# Antibody replacements against a TusE/DsrC/DsvC sulfur relay protein

The target is a TusE/DsrC/DsvC family sulfur relay protein from Gammaproteobacteria.

Target sequence: MTTTLTLEQRKNLVDWMADRSVDTNIDSQERTYRKQVLDDLGETHLREMAVKEGIVLTNEHLGVIECLRDYFLEFGDAEKGRDLEDMLNEVFAGHGGRKYLWHLFPSGPVTQGMRIAGLPVPPHTGDKGFGTVR

Starting Fv, with heavy (HC) and light (LC) chains each numbered sequentially: VH: QVQLQQPGTELVNPGASLKMSCKTSGYTFTTKSMHWVKQTPGQGLEWIGAILPKEDKTSYSQKFKGKATLTTDTSSSTAYMQLSSLTSEDSAVYYCARRNYTSFDYWGQGTSVTVSS VL: QIVLTQSPSSLAVSVGEKVTLSCKSSQSLFRMIMNQNSLAWYQQKSGRSPKLLLHWASTRDSGVPDRFTGSGSGTDFTLTISSVKAEDLAVYYCQQNYKRPPTFGGGTKLEIK

This is the structural model for those sequences.
């Protein structure tokens, strides 16, 4: 599978997580299971959910979705949507951060990105009109 | 050139507190976490804790909770560690070190702390 | 916490010899996102602070001579010095940053005969 994240973006994700003391509590067995579930969804799921969200998928969208999936596989479930929003802003700072992400996902990069990625949306996401989460 | 400057030697009395500095230059202070490491001949290198200046977030090794307090002064690009209630067991060399990804890529020269009676 | 066990604790070799230093971790350090291991190697000369040699197990830091190589994956890691020089007299530490608290190995003291 061709990756859409750059090496620098992957480094920024790992660095962001390490700086915030977010340790994974999922083991290798759980990680393997999660990867299998996501692989089984396939590209059809991505296209169906993008249509449902009103988004024409580009490689830039796929990069954000991959970032969310990599977080989910490596570190597990985020406690709050704000944590994922802050992570995405940092990983994609070189592209413009929040402005870039909200351009790609007009109803919220975490909310829409997680839905398209086939991931559970964290608590306190998507009930605010401006990307604010609790 | 990234540099982390620490005072070289501190002599302190038992029971006192000590606040030591780590003055940085050559990079944007708020973009990397600063870590503190204790070195003793018998116990080697031990991680004390970290501070992320951008978010003013701290993390401590369980062993050093209540002993060490980490702060920063962003206007001077300086990190600080305060050690409280000093005993002879606190005699060691203390390093500040900048974390970049999986490693500490720059270290201060170390502050040698001697707690005397 | 993750325990790193280094071996040998010390060794003495002649200039020009190849040395191999071991670091074993109590759990895997493999970071799936990076497809690399979150392990670093440091050199510490007497009276000096540690100096980063390798990160991600096998990637040399800028300015580190190519006689220093790192290998291994998961739990077993090796630092190799292909032809030891007199200036390589130091203690060598491995360090993991896979999970907090970051931990260091006990070190290997390299002496030059």

All structures and binding changes described here are predicted, not measured.

## Candidate 1

If the starting design carried HC L52K and LC I33L/K99H, would it lose grip on the target?

Yes, its predicted grip loosens greatly. In the baseline, HC L52 rests against target D19, LC K99 against target D23, and LC I33 among target R10, L13, V14, D70, E74 and F75. The candidate cannot be placed reliably, so its contacts are unknown and no single replacement can be blamed.

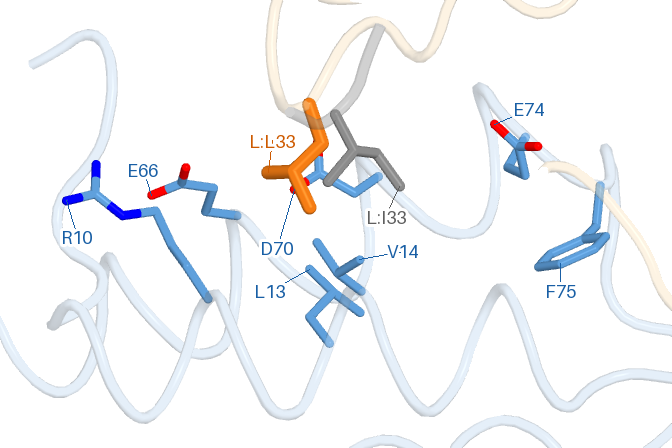
LC I33L with target R10, L13, V14, D70, E74 and F75, showing the old side chain in gray, the new in orange and the target in blue. Dashes in these pictures mark polar contacts in a single prediction; some don't hold up in repeat predictions, and the text doesn't count them.

## Candidate 2

Would HC E55T/Y101W with LC W56N likely compromise the binder's hold?

Yes, the predicted hold is far weaker. Threonine cannot keep HC E55's salt bridge to target R20. Tryptophan enlarges HC Y101, which lies against target K11 and D15, while LC W56 only grazes target K11. With no dependable model of the complex, the cause stays open.

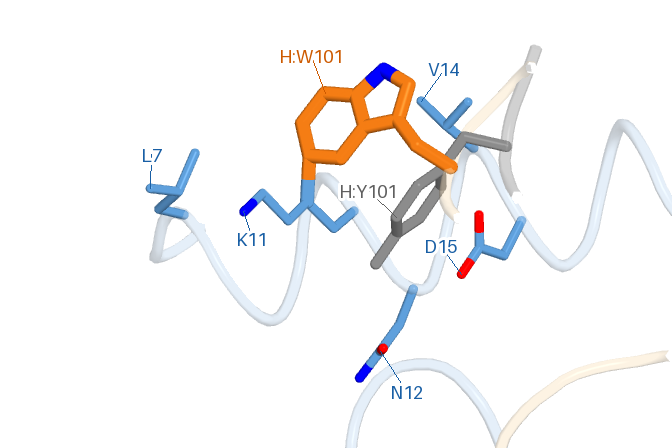
HC Y101W with target L7, K11, N12, V14 and D15.

## Candidate 3

How would you characterise the impact of HC S33L/E55G with LC Y98E on the bound state?

The modelled bound state is strongly destabilised. The new side chains cannot supply HC S33's hydrogen bond to target D19 or HC E55's salt bridge to target R20. LC Y98E also puts an acid where tyrosine skims target E74. Any of these might matter, but no reliable arrangement emerges.

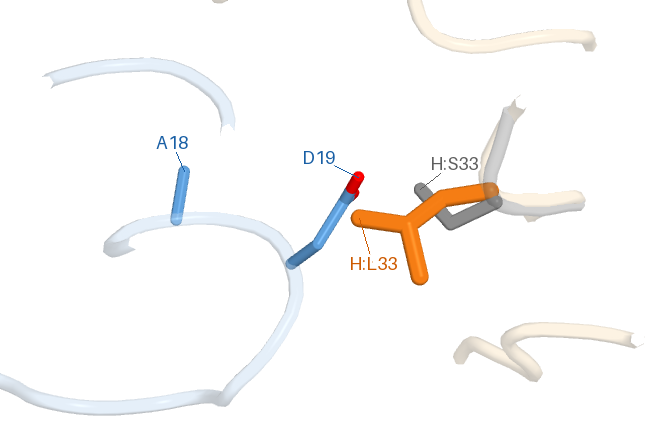
HC S33L overlaid on the baseline pose, with target A18 and D19.

## Candidate 4

Does HC Y101E with LC M32L/Y98W render the binder less effective?

Yes, it is predicted to bind less well. HC E101 gains a salt bridge to target K11 and LC W98 leans on target E74, but the binder shifts. LC residue 32 trades target R31 and E74 for M1 and K35, and LC I33 loses target E74 and F75. These losses may outweigh the gains.

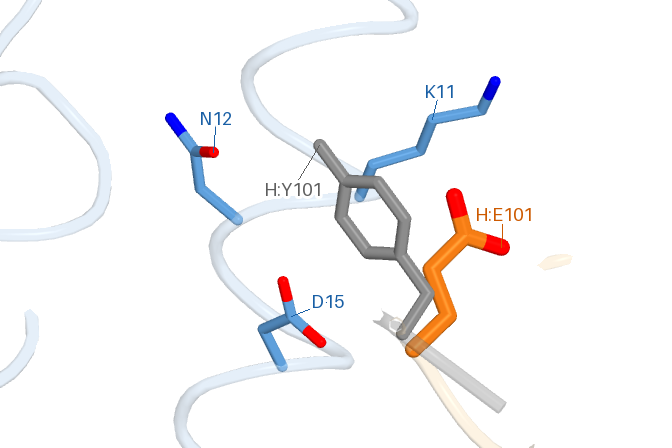
HC Y101E with target K11, N12 and D15.

## Candidate 5

Does HC L52E leave binding affinity intact?

No, predicted affinity drops sharply. This CDR-H2 leucine lies against target D19, so glutamate would bring two negative charges together. Repulsion or lost leucine packing is plausible, though the complex is too uncertain to show either.

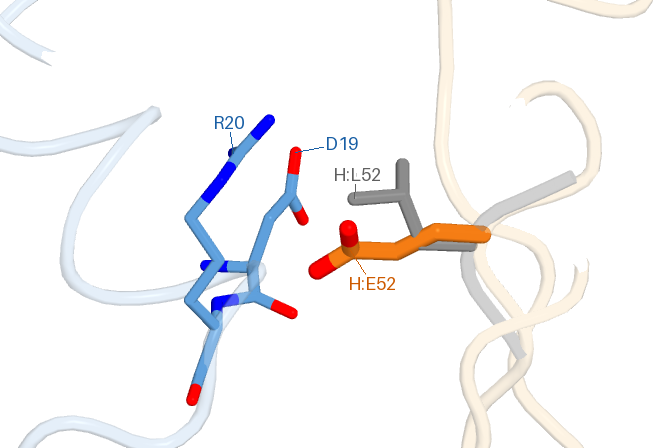
HC L52E overlaid on the baseline pose, with target D19 and R20.

## Candidate 6

If the HC E55W variant were made, would it lose grip?

Yes, its computed grip loosens. Tryptophan still touches target R20 but gives up the salt bridge. HC Y101 also loses its backbone hydrogen bond to target D15, although LC Y98 gains a hydrogen bond to target R31. Bulk seems a poor substitute for this CDR-H2 charge pair.

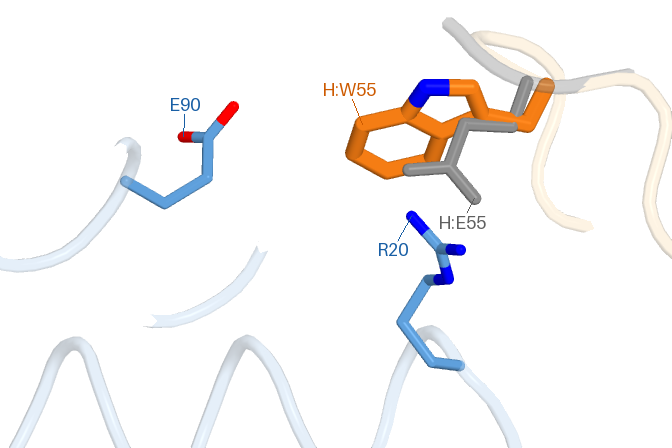
HC E55W with target R20 and E90.

## Candidate 7

Would HC Y101Q likely compromise the hold on the target?

Unlikely; the predicted hold tightens, and this becomes the baseline. Glutamine in CDR-H3 keeps tyrosine's contact with target K11 and its backbone bond to target D15, adding hydrogen bonds to D15 and the K11 backbone. An amide can both donate and accept, which probably suits this polar stretch of helix. LC W56 also reaches target V14, while LC M32 leaves target R31.

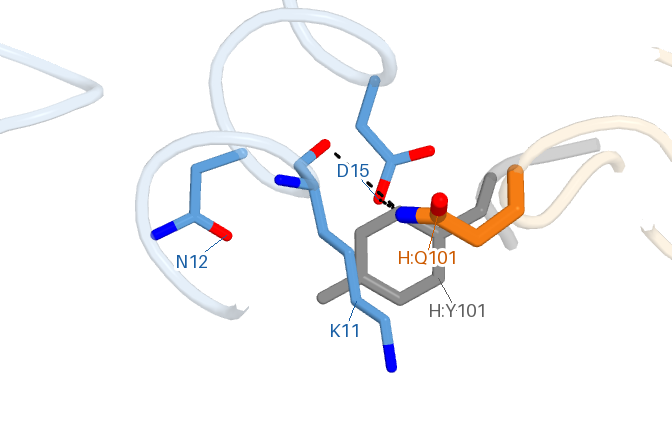
HC Y101Q with target K11, N12 and D15.

## Candidate 8

What impact does HC S33I/L52F with LC Y98W have on the bound state?

It is heavily destabilised in the prediction. Both HC replacements add hydrophobic bulk beside target D19, and isoleucine lacks serine's hydrogen-bonding hydroxyl. LC W98 enlarges a residue that only brushes target R31 and E74. Crowding around D19 is possible, but there is no trustworthy structure to check.

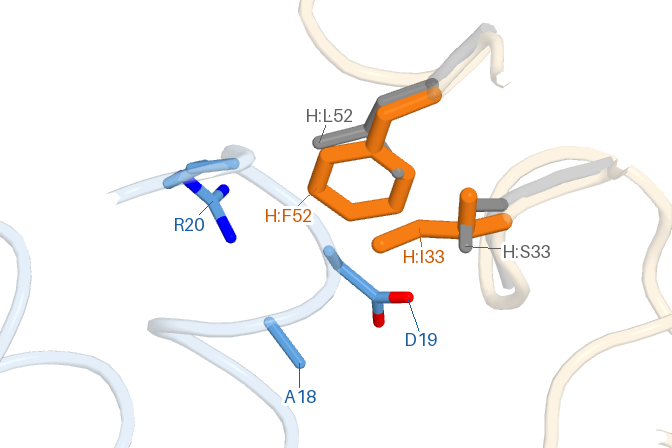
HC S33I/L52F overlaid on the baseline pose, with target A18, D19 and R20.

## Candidate 9

Does HC R99L with LC R31H/K99R render the binder less effective?

No, it is predicted to be more effective, and all three replacements enter the baseline. HC L99 keeps contact with target A18 but loses arginine's salt bridges to target D15 and D19. LC H31 exchanges a salt bridge to target E74 for contact with target V14, and LC R99 meets target R31 despite their like charges.

The binder shifts, pairing HC K32 with target D15 and bringing HC S59 against target V22, while HC Q101 loses its added hydrogen bonds. The new fit may compensate, but the contacts do not clearly explain the gain.

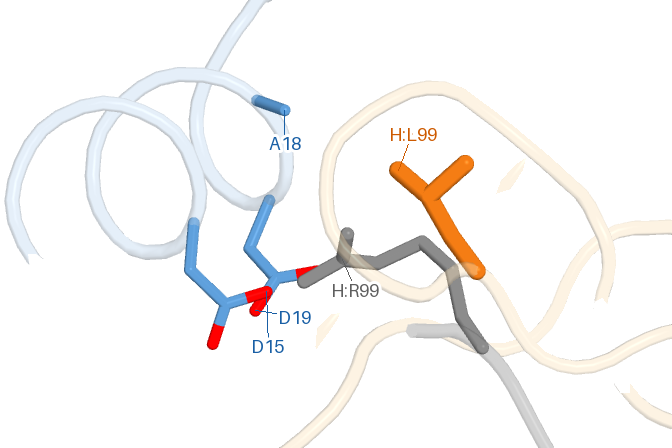
HC R99L with target D15, A18 and D19.

## Candidate 10

Does HC K32R leave binding affinity intact?

Yes, predicted affinity is about the same, and the baseline keeps lysine. Arginine preserves the salt bridge to target D15 and adds some packing there, while HC Q101 trades packing against D15 for a bond to the target K11 backbone. Either positive side chain appears to serve in this CDR-H1 position.

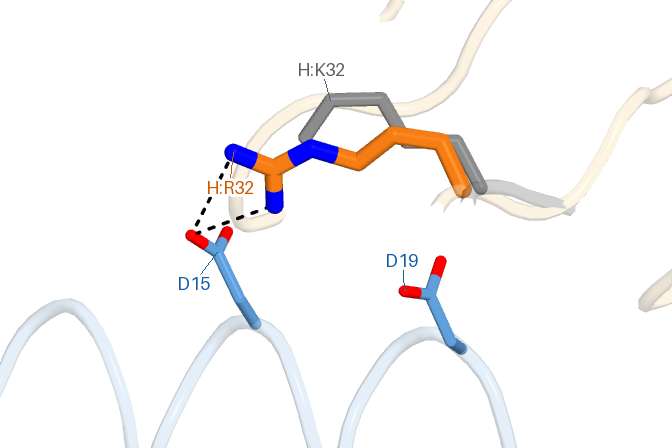
HC K32R with target D15 and D19.

## Candidate 11

If the HC S33M/E55D/S59L variant were made, would it lose grip?

Yes, the modelled grip is much looser. Methionine removes the hydroxyl facing target D19, aspartate shortens the acid reaching target R20, and leucine enlarges the residue against target V22. The candidate finds no convincing placement, and these effects cannot be separated.

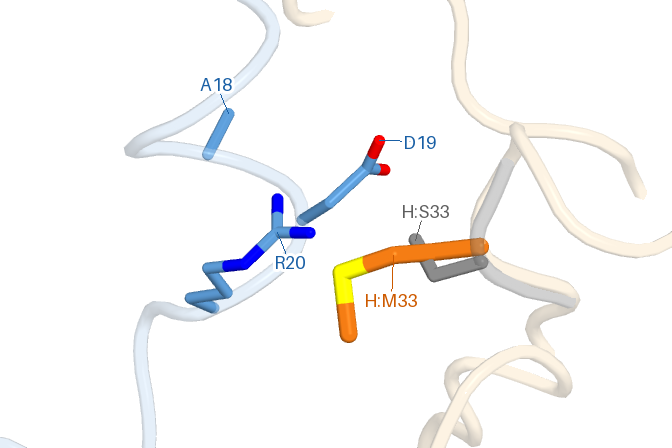
HC S33M overlaid on the baseline pose, with target A18, D19 and R20.

## Candidate 12

Would HC N100I likely compromise the binder's hold?

Unlikely; the predicted hold stays about level, and the baseline keeps asparagine. Both side chains merely skim target D15, which may explain the tolerance. Contacts appear elsewhere, including a salt bridge from HC K32 to target D19, without clear benefit.

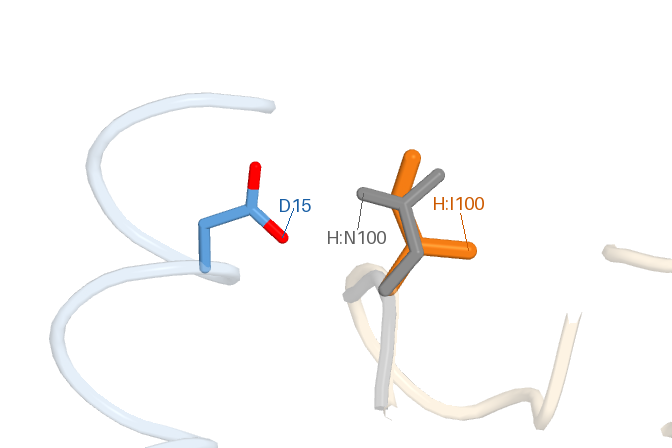
HC N100I with target D15.

## Candidate 13

How does HC S33R/S59R with LC R99K affect the bound state?

The computed bound state is much less stable. HC R33 bonds to the target D19 backbone and pairs with target D23, but sits near positively charged target R20. HC R59 gives up target V22, and LC K99 moves from target R31 to I26. As the binder shifts, HC K32 loses target D15 and HC L52 loses target D19 and R20. Disturbing this cluster probably costs more than the new contacts return.

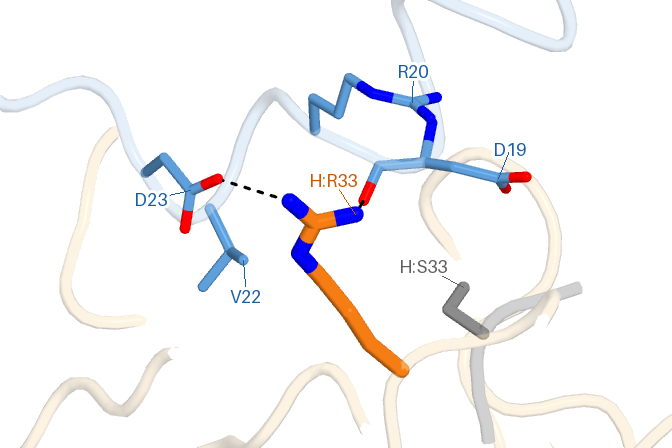
HC S33R with target D19, R20, V22 and D23.

## Candidate 14

Does HC M34I with LC I33V/Y98R render the binder less effective?

No, predicted binding improves, and this becomes the baseline. In CDR-L3, LC R98 forms a salt bridge to target E74, though near target R31, where tyrosine has no lasting contact. The smaller LC V33 retains target R10, L13, V14, M17 and D70, and HC residue 34 stays off the interface. Some HC contacts with target D19 and R20 are lost. The salt bridge is a plausible contributor, but it is not tested alone.

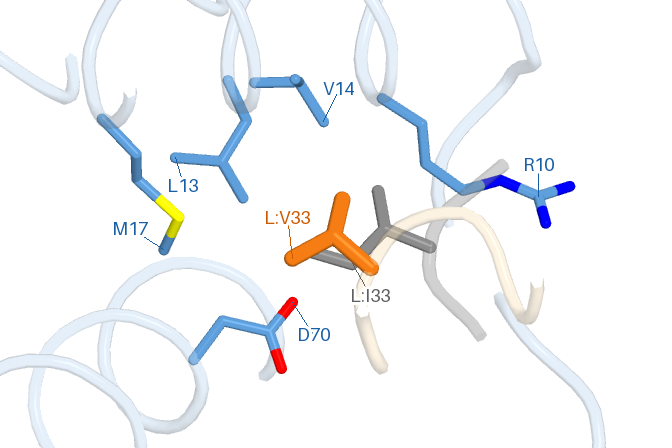
LC I33V with target R10, L13, V14, M17 and D70.

## Candidate 15

Does HC E55D/L99Q with LC H31N leave binding affinity intact?

No, predicted affinity drops, so the baseline stands. HC D55 loses the salt bridge to target R20, apparently because it is too short. HC Q99 gains a hydrogen bond to target D19, and LC N31, like histidine, only grazes target V14. HC Q101 also loses target V14, and LC M34 loses target L7. The broken bridge is a reasonable suspect, given candidate 6.

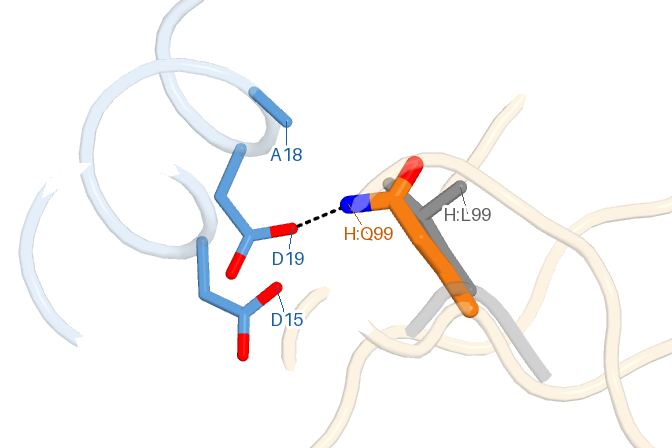
HC L99Q with target D15, A18 and D19.

## The final design

Candidate 14 is the best overall, predicted to bind far better than the start, with a confidently modelled interface. It carries HC M34I/R99L/Y101Q and LC R31H/I33V/Y98R/K99R.

Final sequence: VH: QVQLQQPGTELVNPGASLKMSCKTSGYTFTTKSIHWVKQTPGQGLEWIGAILPKEDKTSYSQKFKGKATLTTDTSSSTAYMQLSSLTSEDSAVYYCARLNQTSFDYWGQGTSVTVSS VL: QIVLTQSPSSLAVSVGEKVTLSCKSSQSLFHMVMNQNSLAWYQQKSGRSPKLLLHWASTRDSGVPDRFTGSGSGTDFTLTISSVKAEDLAVYYCQQNRRRPPTFGGGTKLEIK

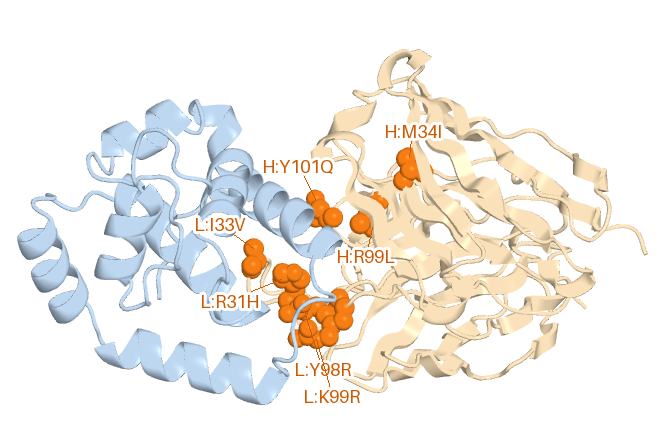
The final complex, with the target pale blue, the binder pale orange and side chains that differ from the start as orange spheres.

## What this target wants

The predictions favor hydrophobic cover for the target helix bearing L7, R10, L13, V14 and M17, supplied by LC V33 and M34, with LC W56 alongside. At HC 101, beside target K11, V14 and D15, they prefer glutamine to tyrosine.

Around target D19 they favor small, polar HC S33 and nonpolar HC L52, with LC R100 bonding to the target A18 and D19 backbone. Charge pairs complete the interface: lysine or arginine at HC 32 for target D15, HC E55 for target R20, HC K54 for target E90 and LC R98 for target E74.

The predictions argue against an acid at HC 52, larger residues at HC 33 and replacing the glutamate at HC 55, although only HC L52E and E55W are tested alone. They do not reward every salt bridge: the modelled fit can improve while losing some, or worsen while gaining one.